Fitting a minibinder to ribose 5-phosphate isomerase B

How does a small protein hold on to a surface that is mostly helical and largely greasy, with polar and charged groups scattered through it? That is the problem at this site on ribose 5-phosphate isomerase B. Nonpolar side chains gain from being covered, while polar ones pay for losing water unless they find a new partner. Every structure and outcome here is a computed prediction, and none comes from an experiment.

The target sequence is: MRLTELIRNTWSQIVRRIAIGCDHRGFALKQPIMPFLQTLGHSYQDFGSYDTVPVDYPDIARKVGEAVASGSCDCGILICSTGIGMCIAANKIKGVRAALCHNAFEAQRARSHNDANVLCLSGENTDAGSALEIVEPFLATDFEGGRHVQRVDKIRALETKID

The starting binder, 69 residues long, is: MSLKERLREEDIIKDPSKNLTIWRIPVKGKIIFIIKVPKGNKVYRIPKEDLEDVLDELLEEVKKMVAAN

Backbone model:
């Protein structure tokens, strides 16, 4: 049996520019994700951290979130211990819709129904295999539009109602 | 331990002298290998039951990737 006959090496037809970041507890999981993104045909910008020395996750979430909100990157990936803190912090940034996803179904739905633009992962509770199965559909799924547009518009409206 | 044996059991293989990193990632019935060298990366999604049949080919692909850099 030939290696090439088992799995075709495929590249995405849509090149995304991905902002990726982690704190020290997400550092190990971030490492295989970055080359995986490139094998799918995407580019990425790594906003840290760059080792396991403790860092404050909101500082990383701000960098990734601002890159996404400004359009410098098309979407983001944020990893901390549970992913919860990254999700909370990123969602404070106007224009960011961060989703903490634990499986491929949630990743697909976050994209198709909620137009999520930042994926959050748990570095502690997500093994590398599960992370790849979450990341791939998150990047490959389009927003469905239709009835979901008005609900996403209501989410956007929340960003301007609190002064 | 040979690279072949390492591919069977080690989750991460690093060889800085060749600028080579390999991740071995078991995923429901498959093993995903991510092979990183300076000139580029490759991914192989191999059914778990087929790994032994293609392991020598995988080794040759790794050697080719290293030699091309």
């Amino acid at each position: 049996m030939r290696l090439t006959e088992l799995i075709r090496n495929t590249w995405s037809q849509i090149v995304r520019r991905i902002a990726i970041g982690c704190d020290h507890r997400g550092f190990a999981l971030k490492q295989p994700i970055m080359p995986f993104l490139q094998t799918l045909g995407h580019s990425y910008q790594d906003f840290g951290s760059y080792d396991t020395v403790p860092v404050d996750y909101p500082d990383i979430a701000r960098k990734v979130g601002e890159a996404v909100a400004s359009g410098s990157c098309d979407c983001g990936i944020l990893i901390c211990s549970t992913g919860i803190g990254m999700c909370i912090a990123a969602n404070k940034i106007k224009g960011v819709r961060a989703a903490l996803c634990h499986n491929a179904f949630e990743a697909q739905r976050a994209r198709s129904h909620n137009d999520a633009n930042v994926l959050c992962l748990s570095g502690e509770n997500t093994d590398a295999g599960s992370a790849l199965e979450i990341v791939e559909p998150f990047l490959a799924t389009d927003f469905e539009g239709g009835r979901h547009v008005q609900r996403v518009d209501k989410i956007r409206a929340l960003e301007t109602k609190i002064d | 331990m040979s690279l072949k044996e390492r591919l069977r059991e080690e989750d991460i293989i690093k060889d800085p002298s060749k600028n080579l990193t390999i991740w071995r990632i078991p995923v429901k019935g498959k093993i995903i290998f991510i092979i990183k060298v300076p000139k580029g990366n490759k991914v192989y999604r191999i059914p778990k039951e087929d790994l032994e049949d293609v392991l020598d080919e995988l080794l040759e692909e790794v050697k080719k990737m290293v030699a091309a850099n």

Three strands of the binder lie against the target, covering the helices around target P35 and L132, while the binder's second helix meets the beginning of the target chain around L3. Each step edits the best binder so far, which we call the reference.

We begin with D to I at position 53, in the second helix, where the aspartate only grazes target M1. Predicted binding is essentially unchanged. The isoleucine does settle against M1, but binder V54 loses its own contact with that methionine, so one contact may simply replace another. The starting design remains the reference.

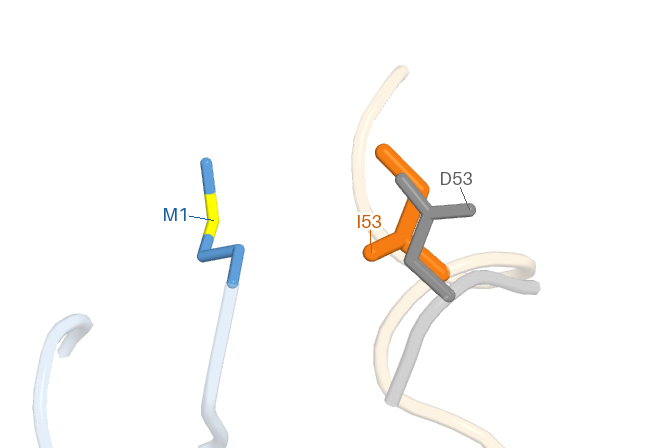
D to I at position 53 beside target M1, with the old side chain gray, the new one orange and the target's residues blue. In every panel, a dashed line is a polar contact in that particular model; some don't hold up in repeat predictions, and the text doesn't count them.

The next step pairs I to L at position 32 with N to D at position 41. The isoleucine, on the third strand, rests on target L132. The asparagine, on the fourth, touches target P35 and hydrogen bonds to Q38. The modelled interaction gets weaker, and neither edit is kept. No reliable bound structure emerges. Placing a charge against a proline ring could be costly, but we cannot separate that from the change of shape at 32.

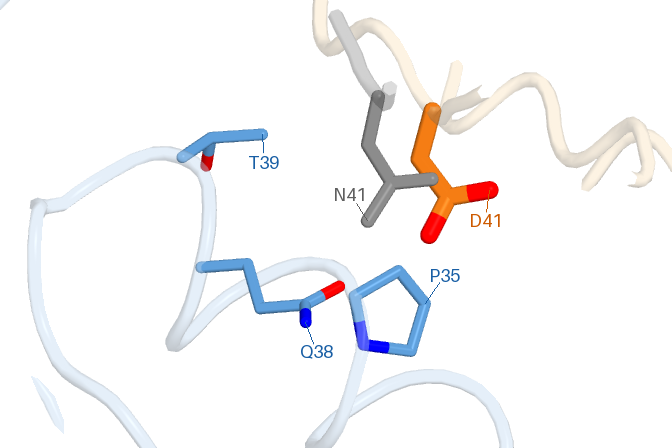
N to D at position 41, with target P35, Q38 and T39.

Now take I to V at position 46, a fourth-strand residue that leans on target L3. The calculation has no real preference, and the reference stays. Valine, one carbon smaller, hardly reaches L3, and the contacts of binder R45 with target I7 and binder V54 with target M1 also disappear. The contacts do not explain why these losses cost so little.

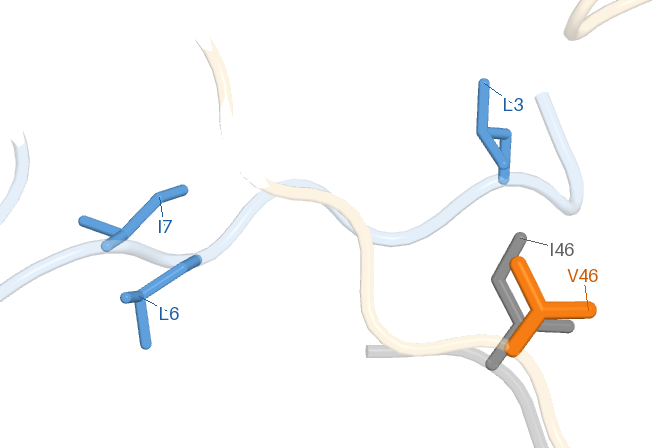
I to V at position 46, with target L3, L6 and I7.

Close by, P to Y at position 47 comes together with D to L at position 50. The proline, on the fourth strand, just brushes target L6, and the aspartate, in the second helix, lies against target M1 and L6. Predicted binding is reduced, so both edits are dropped. The variant cannot be placed with confidence. Perhaps the proline or the aspartate helps shape the passage from strand to helix.

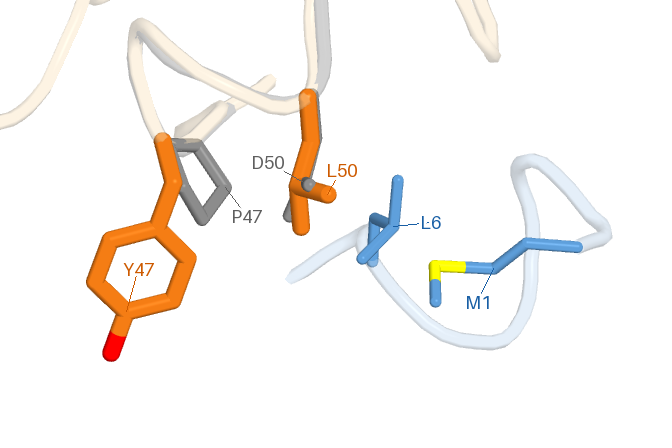
P to Y at position 47 and D to L at position 50, with target M1 and L6.

On the third strand we have I to M at position 34, where the isoleucine sits against target P35 and F36. The edit is disfavored by the calculation and set aside, with no trustworthy picture of its contacts. Both residues are nonpolar and similar in size, so shape is the likely issue. Isoleucine branches near the backbone and suits a strand, whereas methionine is longer and more flexible.

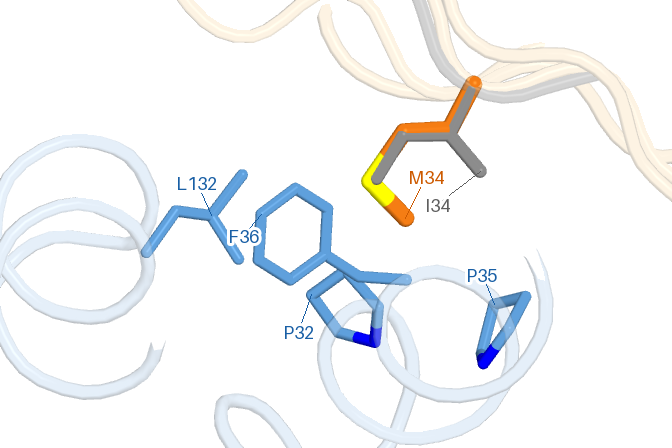
I to M at position 34, laid onto the earlier design's pose, with target P32, P35, F36 and L132.

Back in the second helix, V to L at position 54 is combined with L to W at position 58. The valine touches target M1, L3 and L6, and the leucine also meets target L3. The modelled interaction weakens, and the reference stands. How this variant would sit is uncertain. Both edits add bulk around the same target leucine, so crowding is plausible, though either could be responsible.

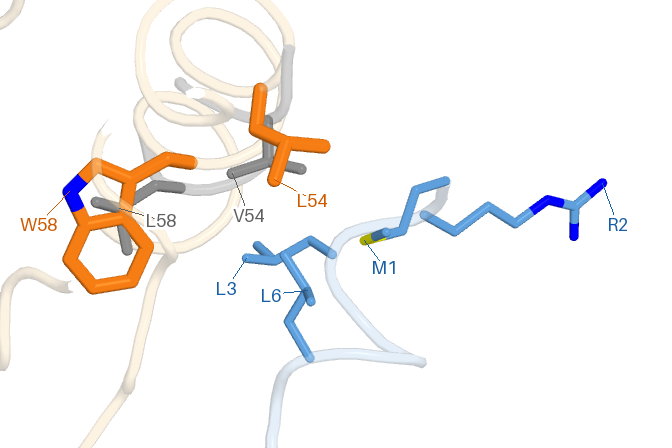
V to L at position 54 and L to W at position 58, with target M1, R2, L3 and L6.

The following step makes two side chains smaller: I to V at position 34, which contacts target P35 and F36, and N to A at position 41, which contacts target P35 and hydrogen bonds to Q38. Predicted binding stays about level, and the pair is not adopted. There is no dependable structure to inspect. Both edits might be neutral, or one might offset the other.

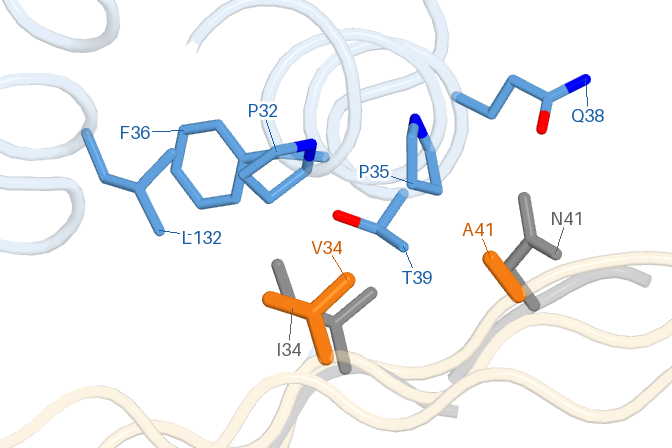
I to V at position 34 and N to A at position 41, with target P32, P35, F36, Q38, T39 and L132.

Consider next L to Y at position 58, replacing the helix leucine that touches target L3. The calculation disfavors it, and leucine stays. The model leaves the binding geometry unresolved. Both variants with an aromatic ring here have now lost ground, which suggests that a broad, rigid side chain fits this space poorly.

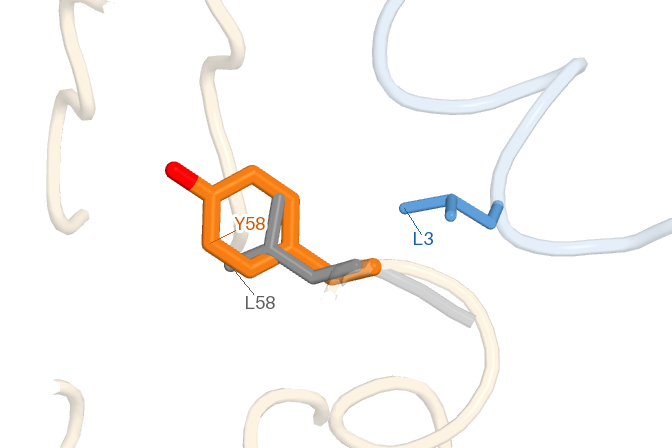
L to Y at position 58, with target L3.

Now N to A at position 41 is made alone, removing the amide that lies by target P35 and hydrogen bonds to Q38. The modelled interaction gets much stronger, and this design becomes the reference. Alanine keeps the P35 contact and gives up the hydrogen bond. A likely reading is that the bond never repaid the cost of taking water from the amide, while a methyl group suits the proline ring. In hindsight, valine at 34 seems to have cancelled this gain when the two came together.

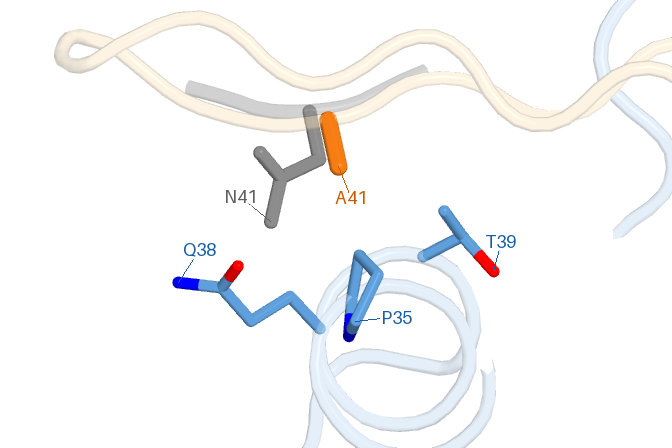
N to A at position 41, with target P35, Q38 and T39.

With A41 carried forward, the next edit is L to M at position 58, again at the contact with target L3. Predicted binding is about the same, so the reference keeps leucine. Methionine also rests on L3. A flexible nonpolar chain can apparently adapt to a space where rings struggle, without adding anything.

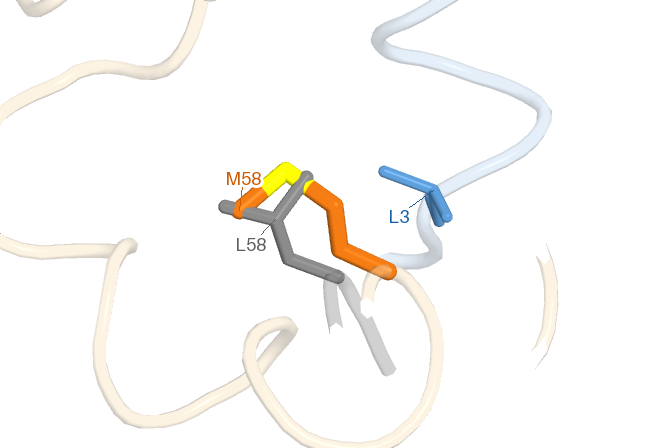
L to M at position 58, with target L3.

Across the sheet, W to T at position 23 is paired with V to H at position 43. The tryptophan, on the second strand, spans target Q31, P32 and P35, and the valine, on the fourth, touches target T39. Predicted binding is sharply reduced, and both edits are discarded. The calculation finds no convincing placement. Losing the broad ring could account for this, as could putting a larger, more polar residue at 43.

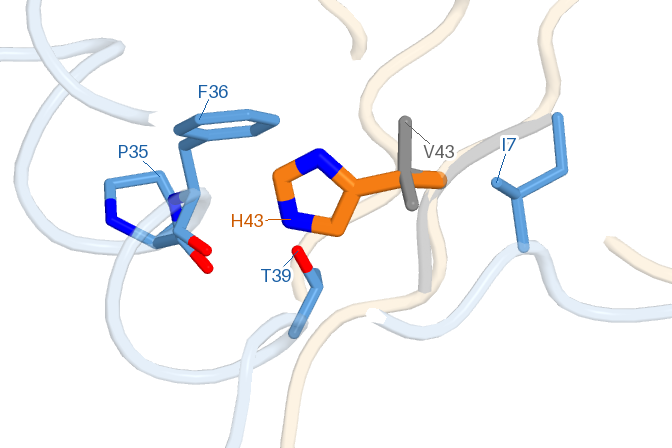
V to H at position 43, laid onto the earlier design's pose, with target I7, P35, F36 and T39.

Then comes W to V at position 23 by itself, at that same contact with target Q31, P32 and P35. It is strongly disfavored by the calculation, and tryptophan stays. The new contacts cannot be read reliably, but this time the loss belongs to one position. Valine is nonpolar and comfortable in a strand, so what is missing is probably the wide aromatic face, which can cover both prolines as neither valine nor threonine could.

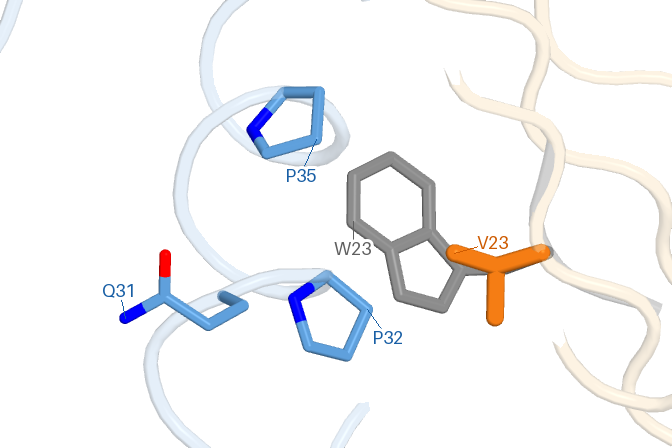
W to V at position 23, laid onto the earlier design's pose, with target Q31, P32 and P35.

Further along the second strand is I to F at position 25, where the isoleucine touches target A128. The modelled interaction gets weaker, and the edit is left behind. Phenylalanine reaches target A128, G129 and L132, but binder I32 loses its hold on L132. The ring seems to win its contacts at a neighbor's expense, a reminder that touching more need not mean fitting better.

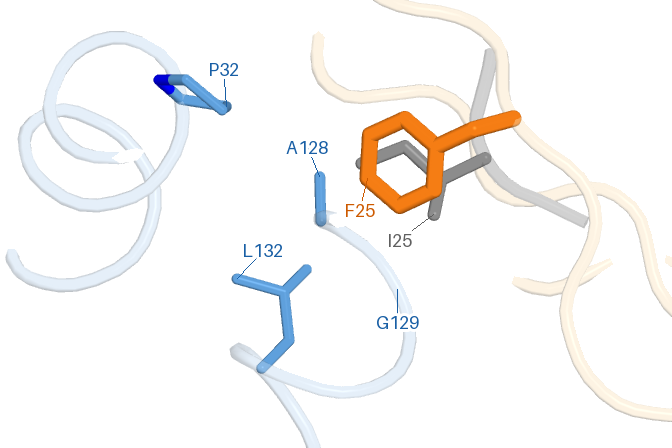
I to F at position 25, with target P32, A128, G129 and L132.

Another step combines I to L at position 25 with K to R at position 42. The isoleucine rests on target A128, and the lysine, on the fourth strand, only skims target T39. Predicted binding is improved, and both edits enter the reference. Leucine touches target A128 and L132 without displacing binder I32, while arginine lightly brushes target N9 and T39. Binder I34 now reaches L132 too, and binder K30 gains a salt bridge to target E133. Leucine may let the sheet settle more snugly than phenylalanine does, but the credit belongs to the pair.

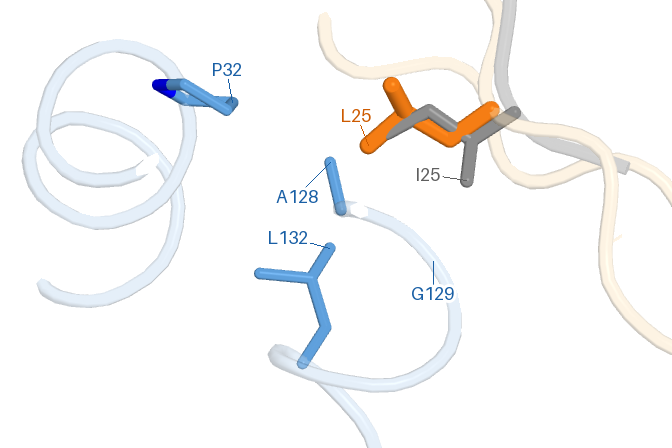
I to L at position 25, with target P32, A128, G129 and L132.

From here, K to R at position 36 is made along with R to K at position 42. In the current reference, the third-strand lysine lies on target P35 and hydrogen bonds to Q38, while the arginine grazes target N9 and T39. The modelled interaction becomes far weaker, and the reference holds. Binder R36 keeps the P35 contact but loses the hydrogen bond, and K42 retains only a faint touch on T39. Neither charge changes, so the geometry of the charged groups probably matters, though we cannot divide the loss between them.

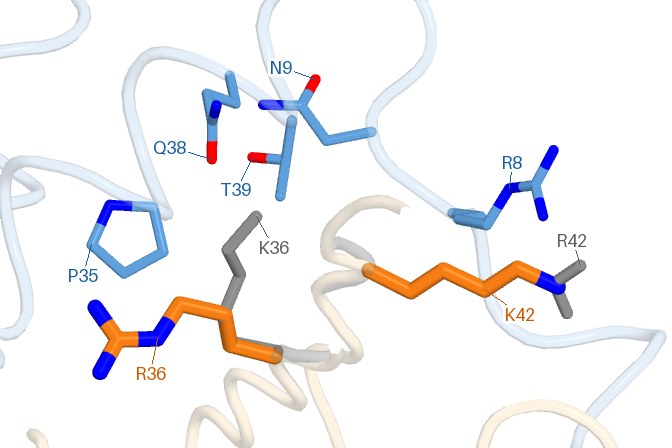
K to R at position 36 and R to K at position 42, with target R8, N9, P35, Q38 and T39.

K to R at position 36 also appears with E to Q at position 57. The lysine meets target P35 and Q38 as before. The glutamate, in the second helix, touches target R2 and L3 and hydrogen bonds to the L3 backbone. Predicted binding is greatly reduced, and neither edit survives. Glutamine still touches L3 and bonds to the backbone of target M1 and L3, but leaves R2, and arginine again misses Q38. Suspicion falls on the edit shared by these two steps, although removing a negative charge beside target R2 could also hurt.

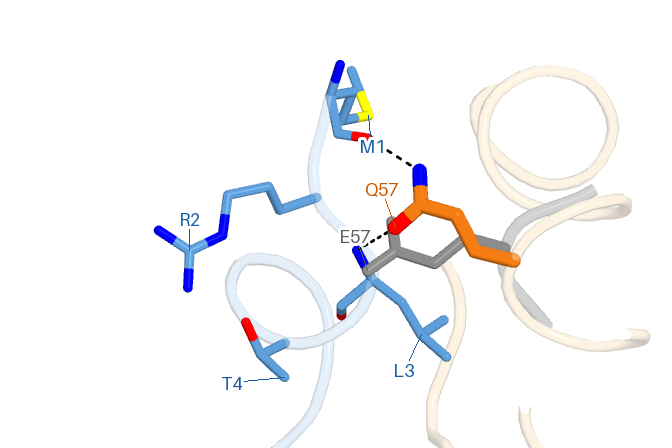
E to Q at position 57, with target M1, R2, L3 and T4.

On the fourth strand we turn to V to A at position 43, where the valine now contacts target F36 and T39. The calculation favors the edit, and it joins the reference. Alanine keeps both contacts. Elsewhere, binder Y44 gains a contact with target L6, while binder E57 loses one with target R2. A methyl group appears to be enough here, and the smaller side chain may let the strand lie closer.

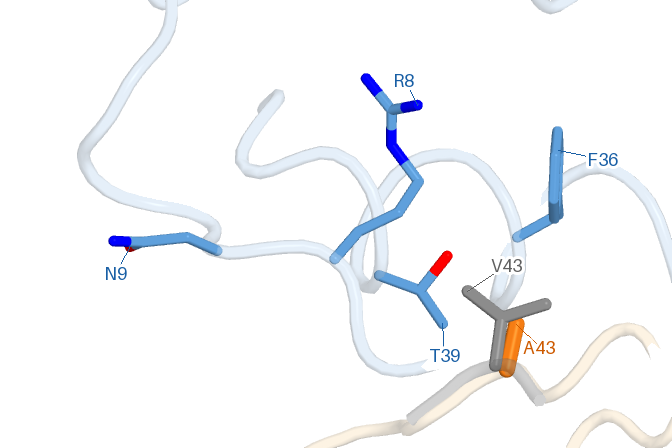
V to A at position 43, with target R8, N9, F36 and T39.

That design is the best overall, with predicted binding far stronger than at the start and a confidently modelled interface. It carries L25, A41, R42 and A43, and its sequence is: MSLKERLREEDIIKDPSKNLTIWRLPVKGKIIFIIKVPKGARAYRIPKEDLEDVLDELLEEVKKMVAAN

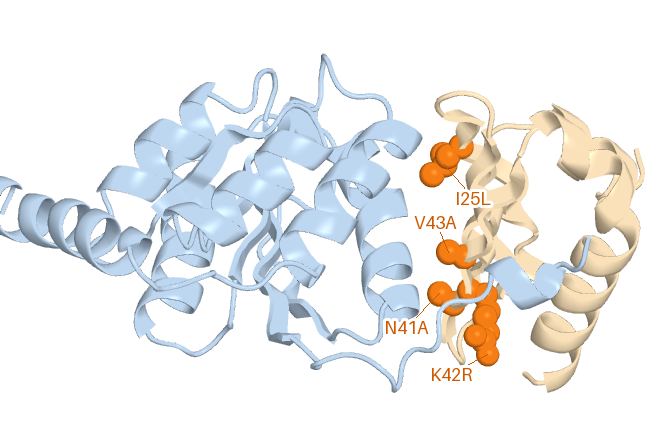
The whole final complex, with the target pale blue, the binder pale orange and the side chains that differ from the start as orange spheres.

So what does this target want? The predictions favor a closely fitted, mostly nonpolar sheet. Over target P32, P35 and F36, that means a broad tryptophan at binder position 23 and a branched isoleucine at 34, with small alanines at 41 and 43 beside target P35 and T39. Near target A128 and L132 they favor leucine at 25, tested only together with arginine at 42. Binder Y44, I46, V54 and L58 gather around target L3, with valine tolerated at 46 and methionine at 58. Among the polar contacts, binder K36 hydrogen bonds to target Q38, and binder K30 and R45, neither of them edited, form salt bridges with the acidic patch of target E133 and E136.

The predictions argue against a small residue at 23, methionine or valine at 34, and aromatic rings at 25 or 58. On the less direct evidence of paired edits, they also discourage arginine at 36 and aspartate at 41. What they favor is matching each side chain to the room available, broad where it covers the prolines and small where the fourth strand meets the target helix.